# A nanobody against Regulator of microtubule dynamics protein 1

The surface this nanobody covers on Regulator of microtubule dynamics protein 1 is mostly helical. It mixes aliphatic and aromatic side chains with polar and charged ones.

Target sequence: MGNPGTFKRSLLLSALSYLGFETYQVISQAAVVHATAKVEEILEQADYLYESGETEKLYQLLAQYKESEDAELLWRLARASRDVAQLSRTSEEEKKLLVYEALEYAKRALEKNESNFAAHKWYAICLSDVGDYEGIKVKIANAYIIKEHFEKAIDLNPKDATSIHLMGIWCYTFAEMPWYQRRIAEMLFASPPSSTYEEALVYFHRAEQGKTYLKLHNKKLAALWLTKARDYPAHTEEDKQVRRNRSS

Starting nanobody: QVQLQESGGGLVQPGGSLRLSCAASGFTVGDADMSWVRQAPGEGREWVSYINRGEDDTYYADSVKGRFTIARDNVKNTLYLLMDSLKSDDTAVYYCARLGFDLYGQGSPNDIDVWGQGTQVTVSS

Structure prediction before any mutation:
Amino acid sequence: MGNPGTFKRSLLLSALSYLGFETYQVISQAAVVHATAKVEEILEQADYLYESGETEKLYQLLAQYKESEDAELLWRLARASRDVAQLSRTSEEEKKLLVYEALEYAKRALEKNESNFAAHKWYAICLSDVGDYEGIKVKIANAYIIKEHFEKAIDLNPKDATSIHLMGIWCYTFAEMPWYQRRIAEMLFASPPSSTYEEALVYFHRAEQGKTYLKLHNKKLAALWLTKARDYPAHTEEDKQVRRNRSS
Amino acid sequence: QVQLQESGGGLVQPGGSLRLSCAASGFTVGDADMSWVRQAPGEGREWVSYINRGEDDTYYADSVKGRFTIARDNVKNTLYLLMDSLKSDDTAVYYCARLGFDLYGQGSPNDIDVWGQGTQVTVSS
């Protein structure tokens, strides 16, 4: 049955099917672009609020999107949750809840985009924060994880001065670790974390050269060296707040 | 305020036993990582024992393993070191500690190591 009308109708149906597929592709691309634009507007508003120091307003904005699948929204929400936890008016009970909430948002950000350097950075920071509520075994196990994620953040963005600086702090922490804490770590783990002041200095120097971390002057490096000298009169209470004061 | 006070030290003969106590205030010993450290005359300090928070996993230096027992009583809020089969080498000042493991200089009060004043143990015939 090679009826010419049937042949023409068959070609027409094939052409319409092809055009429908092309139209579907164009519509799908437009929907992706539109959704991306909405997220970008939210991120711009969030970044403005962050730079303005509007901590509670920023948290309120981002919390509306806590179910988002967007890694850029989620790591910013983790940061905002952490910033609220650090407000002086936040109770100790609320602080604990917010710190673990922040970790959950950072973990989700990583799950949605493992190639996002900020998701790695904020996961490591939030994991460090929950250490206040965890025992030594968890803290030391988390130190390996924290290091890996700071290193990955630097791999993904070698110019992020904050990630490089935080890696320097990690090195400094384990260079400063008191011998008795190291002894316990050695009982708990075959290869406990370790570092040197020299490794920390390399990272701090790199962060300064990145030029995005304007606060990083030789003053912080001088403070690290002067800390050794200032510990001379503190041999009676060697684990006091001196270390926290030196870090600020 | 967070404070630790050791007691129970004294003079004991070799082979004898002692129980050291560490009374805590300002926190709950069951919620903290607790340790004993000792310092013999003219020597550096030596880690002795550790008990983790929340669980009763215990750890000991090889020099005291099998002879010493770390324990806590959350009702009395007190850490103990039970010392058996004492030797002259065990002569030292014994310090109780709450260990915080201050990572990244976060500034939390729980990140600070807190020490007691120490109690003298003398093993001599």

Every structure here is predicted, and the effect of each change is judged from the modelled interface, so none of it is measured. Residues are numbered sequentially along each chain, without an antibody numbering scheme. Each mutant is made from the running best, initially the starting nanobody, and compared with it.

## CDR3 against the helices

In the binder's CDR3 loop, L103 rests on target T173 and F174, and S108 lies against target D132. What follows from L103->Y with S108->V?

Computed binding goes down. The nanobody shifts position, Y103 only grazes the target, and V108 has no lasting contact. Binder Y104 also leaves target F150. The bulkier tyrosine or the loss of a hydroxyl beside an aspartate could be responsible, but this mutant cannot separate them.

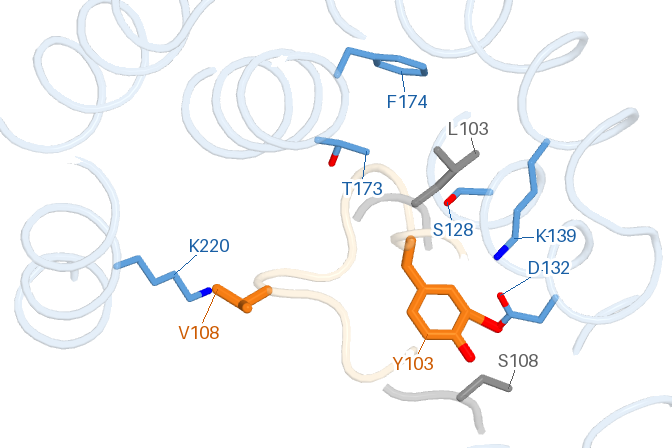
L103->Y and S108->V near target D132, T173 and F174, with old side chains in gray, new ones in orange and target residues in blue. These views use one predicted model apiece and draw its polar contacts as dashes; only those that persist from model to model count as bonds in the text.

Binder F101 sits among target I136, K139, I140, M177 and Q181, with a backbone hydrogen bond to K139. Binder Q106 hydrogen-bonds to target D129, while G107 has no steady partner. How does a mutant with F101->I, Q106->W and G107->Y fare?

Predicted affinity is far lower, and the nanobody can no longer be placed with confidence. Isoleucine may fill the ring's space poorly, or the added aromatics may distort the loop.

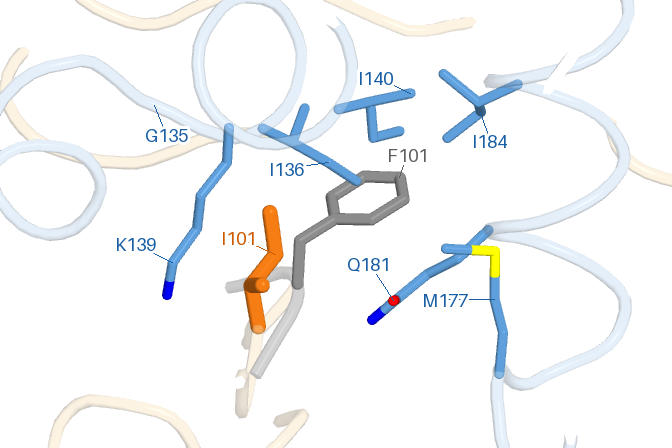
F101->I among target I136, K139, I140, M177 and Q181.

## Around the target's G135 loop

Binder D33 touches target G135 and I136 and hydrogen-bonds to the I136 backbone. Binder N52 brushes target K137, and R53 lies on target E134 and G135, near the like charge of K139. What do D33->E, N52->D and R53->Y do together?

They bring computed binding down. E33 and D52 keep the old contacts, and Y53 adds a hydrogen bond to the target's G135 backbone. The cost may lie nearby, where binder Y50 loses target I136 and binder Y59 loses its hydrogen bond to target K137.

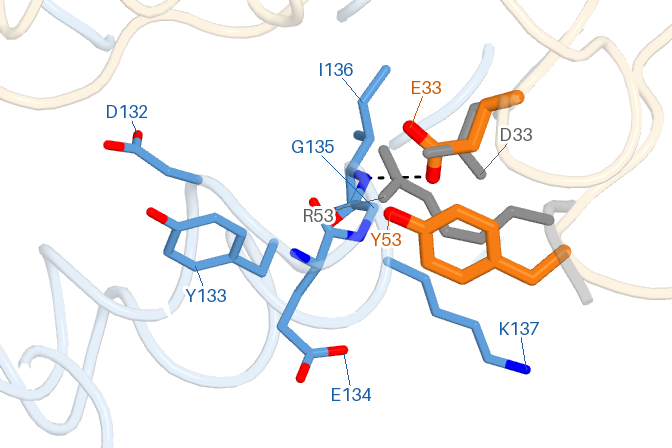
R53->Y and D33->E beside target E134, G135, I136 and K137.

Binder F101 reaches target I136, I140 and M177 as well as K139 and Q181, whereas binder I112 makes no steady contact. What happens with F101->S and I112->E?

Predicted affinity is lower. S101 retains only target K139, including the backbone hydrogen bond, and E112 finds no partner. Binder D111 also loses its salt bridge to K139. Losing the ring's hydrophobic contacts is a likely cause, though the added negative charge may contribute.

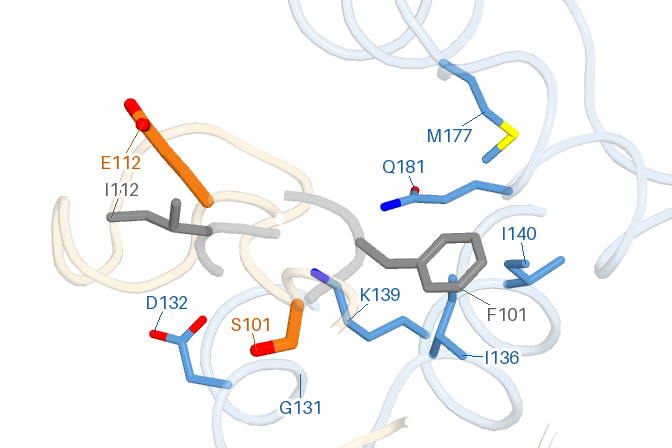
F101->S and I112->E with target I136, K139, I140 and M177.

## CDR2 and its CDR3 neighbours

In CDR2, binder Y50 leans on target I136 and I184. In CDR3, G105 has no regular contact. Where do Y50->E and G105->E take the design?

Computed binding goes down sharply, leaving no reliable model of the complex. A carboxylate between isoleucines would be costly to bury, and the loop may need glycine's flexibility, so either change could account for it.

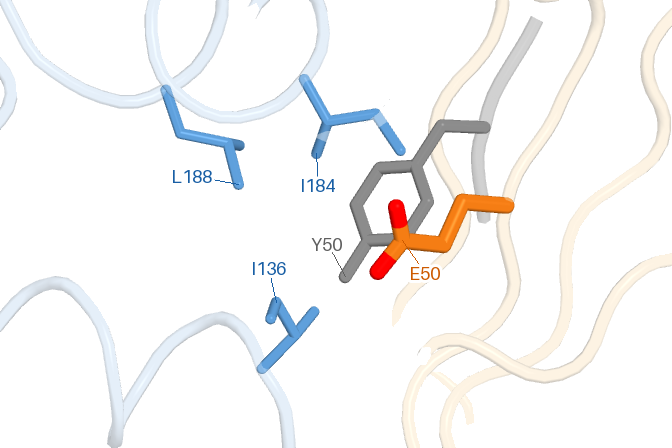
Y50->E beside target I136, I184 and L188.

Binder D57 forms a salt bridge with target K137, while binder N110 and I112 have no steady hold on the target. What is the effect of D57->G, N110->F and I112->V?

Predicted affinity is much lower, and the binding position becomes uncertain. Glycine cannot form the salt bridge, which may matter, but the other changes could also alter the shape of CDR3.

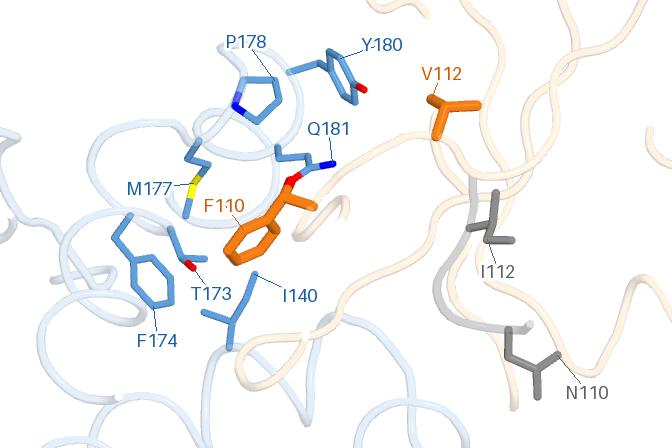
N110->F and I112->V near target F174, M177 and Y180, with the old binder laid onto the new pose.

Binder D113 both touches and hydrogen-bonds to target Y180. Suppose D113->L is combined with Y50->Q, at the contact with target I136 and I184, and with I112->Y, at a position without a partner. Which way does the prediction move?

Computed binding goes down a long way. Q50 keeps target I184 but loses I136, L113 touches Y180 without the hydrogen bond, and Y112 gains nothing steady. The missing bond and the missing ring at position 50 are both plausible costs.

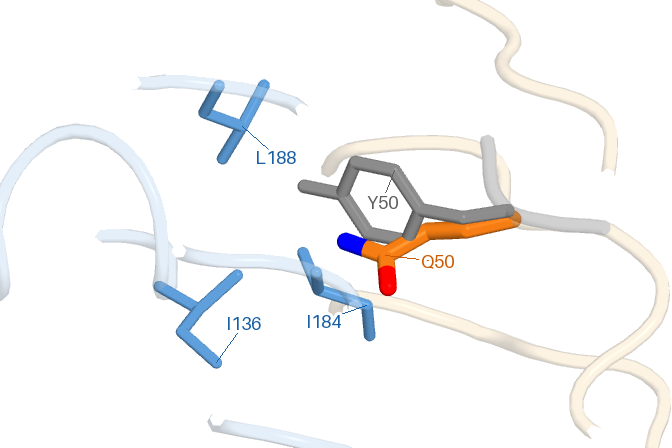
Y50->Q with target I136, I184 and L188.

Binder D102 only skims target T173. What if D102->H accompanies Y50->H, which puts a smaller ring at the contact with target I136 and I184?

Predicted affinity is higher, and this mutant becomes the running best, carrying both histidines forward. H50 rests on target I184, and H102 lightly touches target D132 and T173. Binder L103 gains target A143 and binder R53 is no longer close to K139, although binder Y59 loses its bond to K137 and F101 loses Q181. A subtle resettling of CDR3 may help, but neither change can be credited alone.

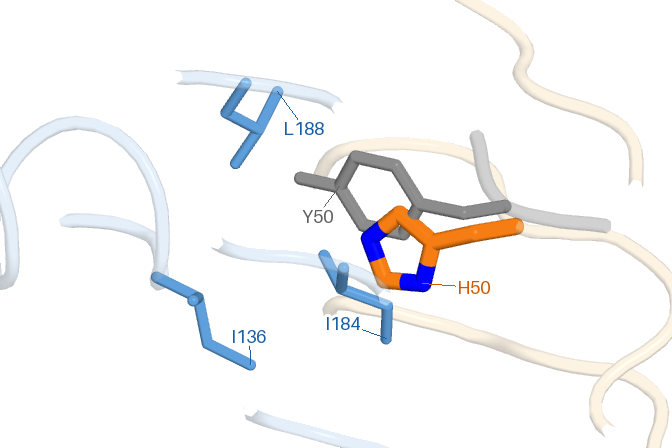
Y50->H with target I136, I184 and L188.

## The middle of CDR3

Binder R53 now lies on target E134 and G135, hydrogen-bonding to the E134 backbone, and binder Q106 just reaches target Q86. How do R53->G and Q106->L compare with the running best?

Computed binding is about the same, and neither change is kept. G53 lets go of the target, while L106 meets target R82, Q86, K95 and D129 and makes a backbone hydrogen bond to D132. Gain and loss may cancel, or neither site may matter much.

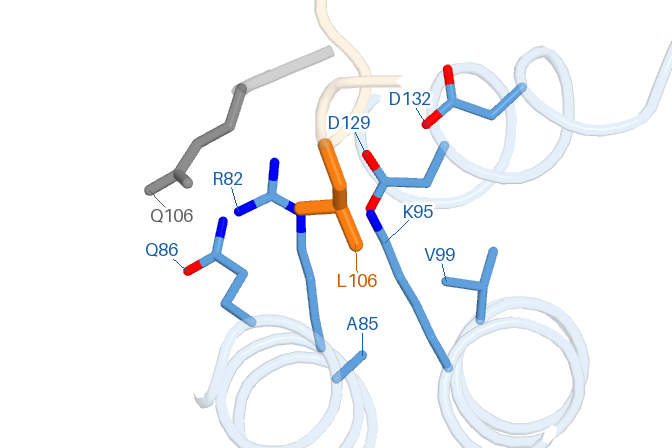
Q106->L among target R82, Q86, K95, D129 and D132.

Binder G105 grazes target R82 and D129. Binder D113 sits on target Y180 and hydrogen-bonds to it and to Q181. What comes of G105->E with D113->I?

Predicted affinity is far lower. The nanobody shifts, E105 merely brushes target I169, and I113 stays on Y180 without the hydrogen bonds. Binder V37 loses target W179, and binder F101 loses T173. Glutamate at 105 and a hydrophobic residue at 113 each recur in large losses, making both suspect, though neither is tested alone.

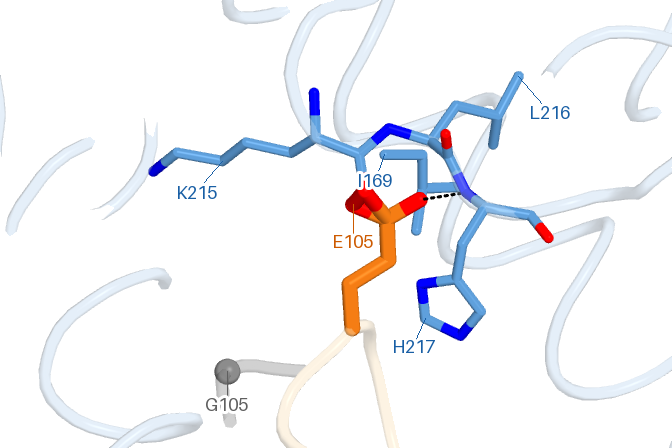
G105->E near target I169, K215, L216 and H217, with the old binder laid onto the new pose.

Binder H50 contacts target I184, and binder G107 and S108 both skim target D132. What do H50->W, G107->N and S108->R bring?

Computed binding goes down. W50 reaches target L188 as well as I184, N107 has no steady contact, and R108 forms a salt bridge with D132 while approaching the positive target K95. These largely favourable contacts do not explain the result well. Repulsion from K95 or the loss of a flexible glycine may outweigh them.

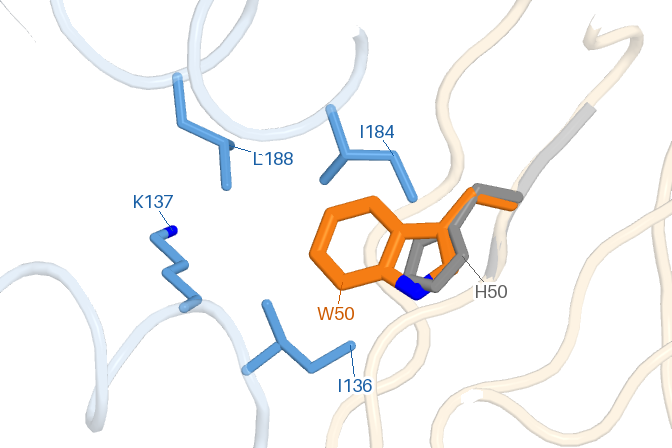
H50->W beside target I136, K137, I184 and L188.

Binder L103 nestles against target A143, W170, T173 and F174, and binder Y104 against target S128, L166 and I169. Their backbones hydrogen-bond to T173 and S128, respectively. What happens when L103->Y and Y104->W enlarge both?

Predicted affinity is essentially unchanged, and the running best stays. Y103 turns to target S128, K139, A143 and I146, keeps the T173 bond, and hydrogen-bonds to the K139 and A143 backbones. W104 still touches S128 and I169. This region seems able to accommodate larger rings by trading contacts, so tyrosine at 103 is not always a liability.

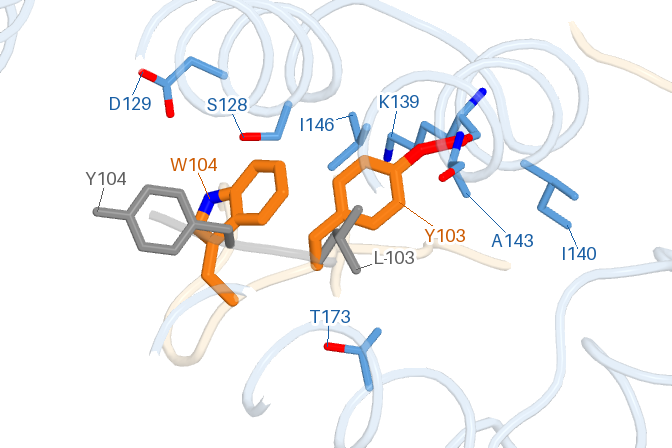
L103->Y and Y104->W with target S128, K139, A143, I146 and T173.

Binder S35 makes faint contact with target I184. How does S35->M fare alongside Y104->D, which replaces the ring lying on target S128, L166 and I169?

Computed binding goes down steeply, and no dependable placement emerges. A short, charged aspartate probably suits this largely hydrophobic patch poorly, although methionine might also crowd its neighbours.

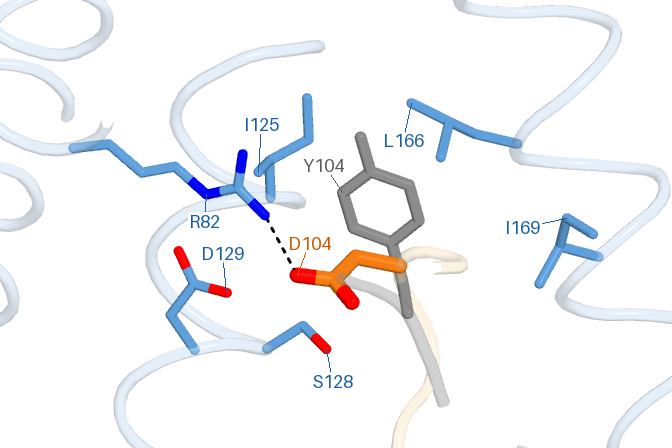
Y104->D near target S128, D129, L166 and I169.

## The patches around target I184 and F150

Binder H50 touches target I184, and binder L99 touches target Y180. What results from H50->Y, a return to the starting residue, together with L99->I?

Computed binding goes up, and both changes pass into the running best. Y50 contacts I184 as histidine does, while I99 spans Y180 and I184. Binder F101 regains target Q181, though binder D113 loses its bond to Q181 and binder D57 its salt bridge with K137. Isoleucine's branching may fit this surface better, but tyrosine could contribute too. Evidently neither H50 nor that salt bridge is essential.

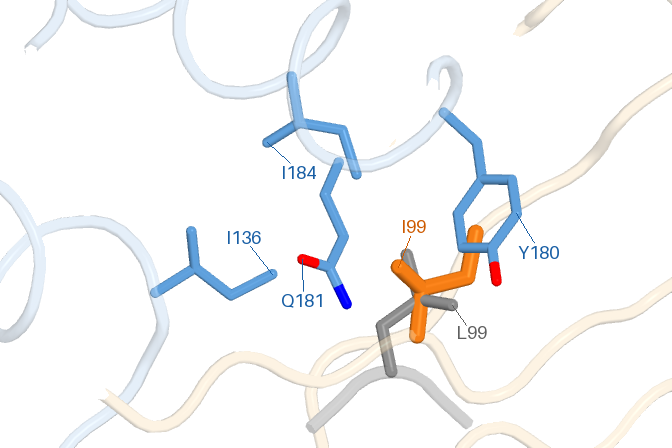
L99->I beside target I136, Y180, Q181 and I184.

Binder R53 lies on target E134 and G135, again near K139. Binder Y104 contacts target S128, F150, L166 and I169 and hydrogen-bonds to the L166 backbone, while binder I112 has no steady partner. What do R53->A, Y104->L and I112->R do?

Predicted affinity is higher, making this mutant the running best. A53 only grazes target G135, L104 keeps S128 and F150, and R112 has no lasting contact, so the new side chains' contacts do not explain the gain. Elsewhere, binder Y50 gains target L188, Y59 gains M187 and I99 gains I136, while D33 loses G135 and F101 loses Q181. Relief of repulsion near K139 and broader hydrophobic packing are possible reasons.

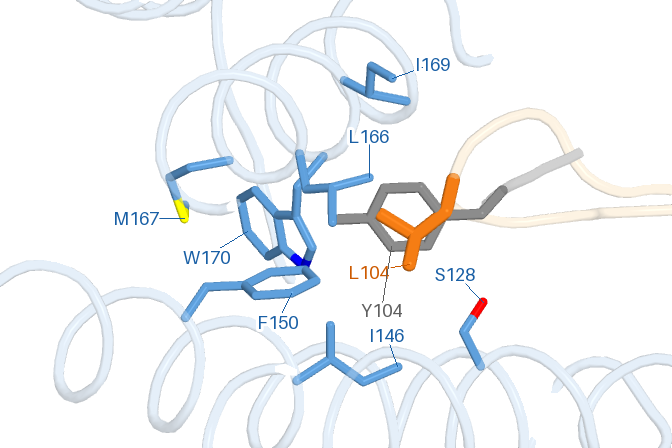
Y104->L among target S128, F150, L166 and I169.

## The whole interface

The best design overall differs from the start by R53->A, L99->I, D102->H, Y104->L and I112->R. Its predicted affinity is far higher, and its interface is modelled with confidence.

Its sequence: QVQLQESGGGLVQPGGSLRLSCAASGFTVGDADMSWVRQAPGEGREWVSYINAGEDDTYYADSVKGRFTIARDNVKNTLYLLMDSLKSDDTAVYYCARIGFHLLGQGSPNDRDVWGQGTQVTVSS

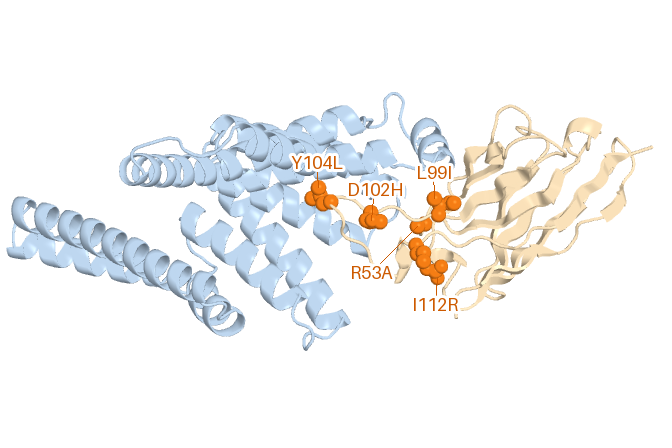
The whole complex, with the target in pale blue, the binder in pale orange and side chains that differ from the start as orange spheres.

The predictions favor a hydrophobic CDR3. Binder I99 covers target I136, Y180 and I184, and F101 lays its ring against I140, F174 and M177. Binder L103 fits among target A143, I146, W170 and F174, and L104 meets S128 and F150. Aromatics at 103 and 104 can be tolerated, with no evident advantage. Binder Y50 and Y59, with framework V37, R45 and W47, cover the target helix from W179 to L188, and tyrosine or histidine serves at 50.

Polar anchors complete the favored arrangement: binder D33 bonds to the target's I136 backbone, D111 pairs with target K139, and D113 bonds to target Y180, on which binder W115 also rests. Position 53 can be small.

The predictions argue against shrinking binder F101, placing acids at 50, 104 or 105, and making 113 hydrophobic, although each warning rests on mutants with several changes. An extra hydrogen bond or salt bridge at the rim does not guarantee higher predicted affinity.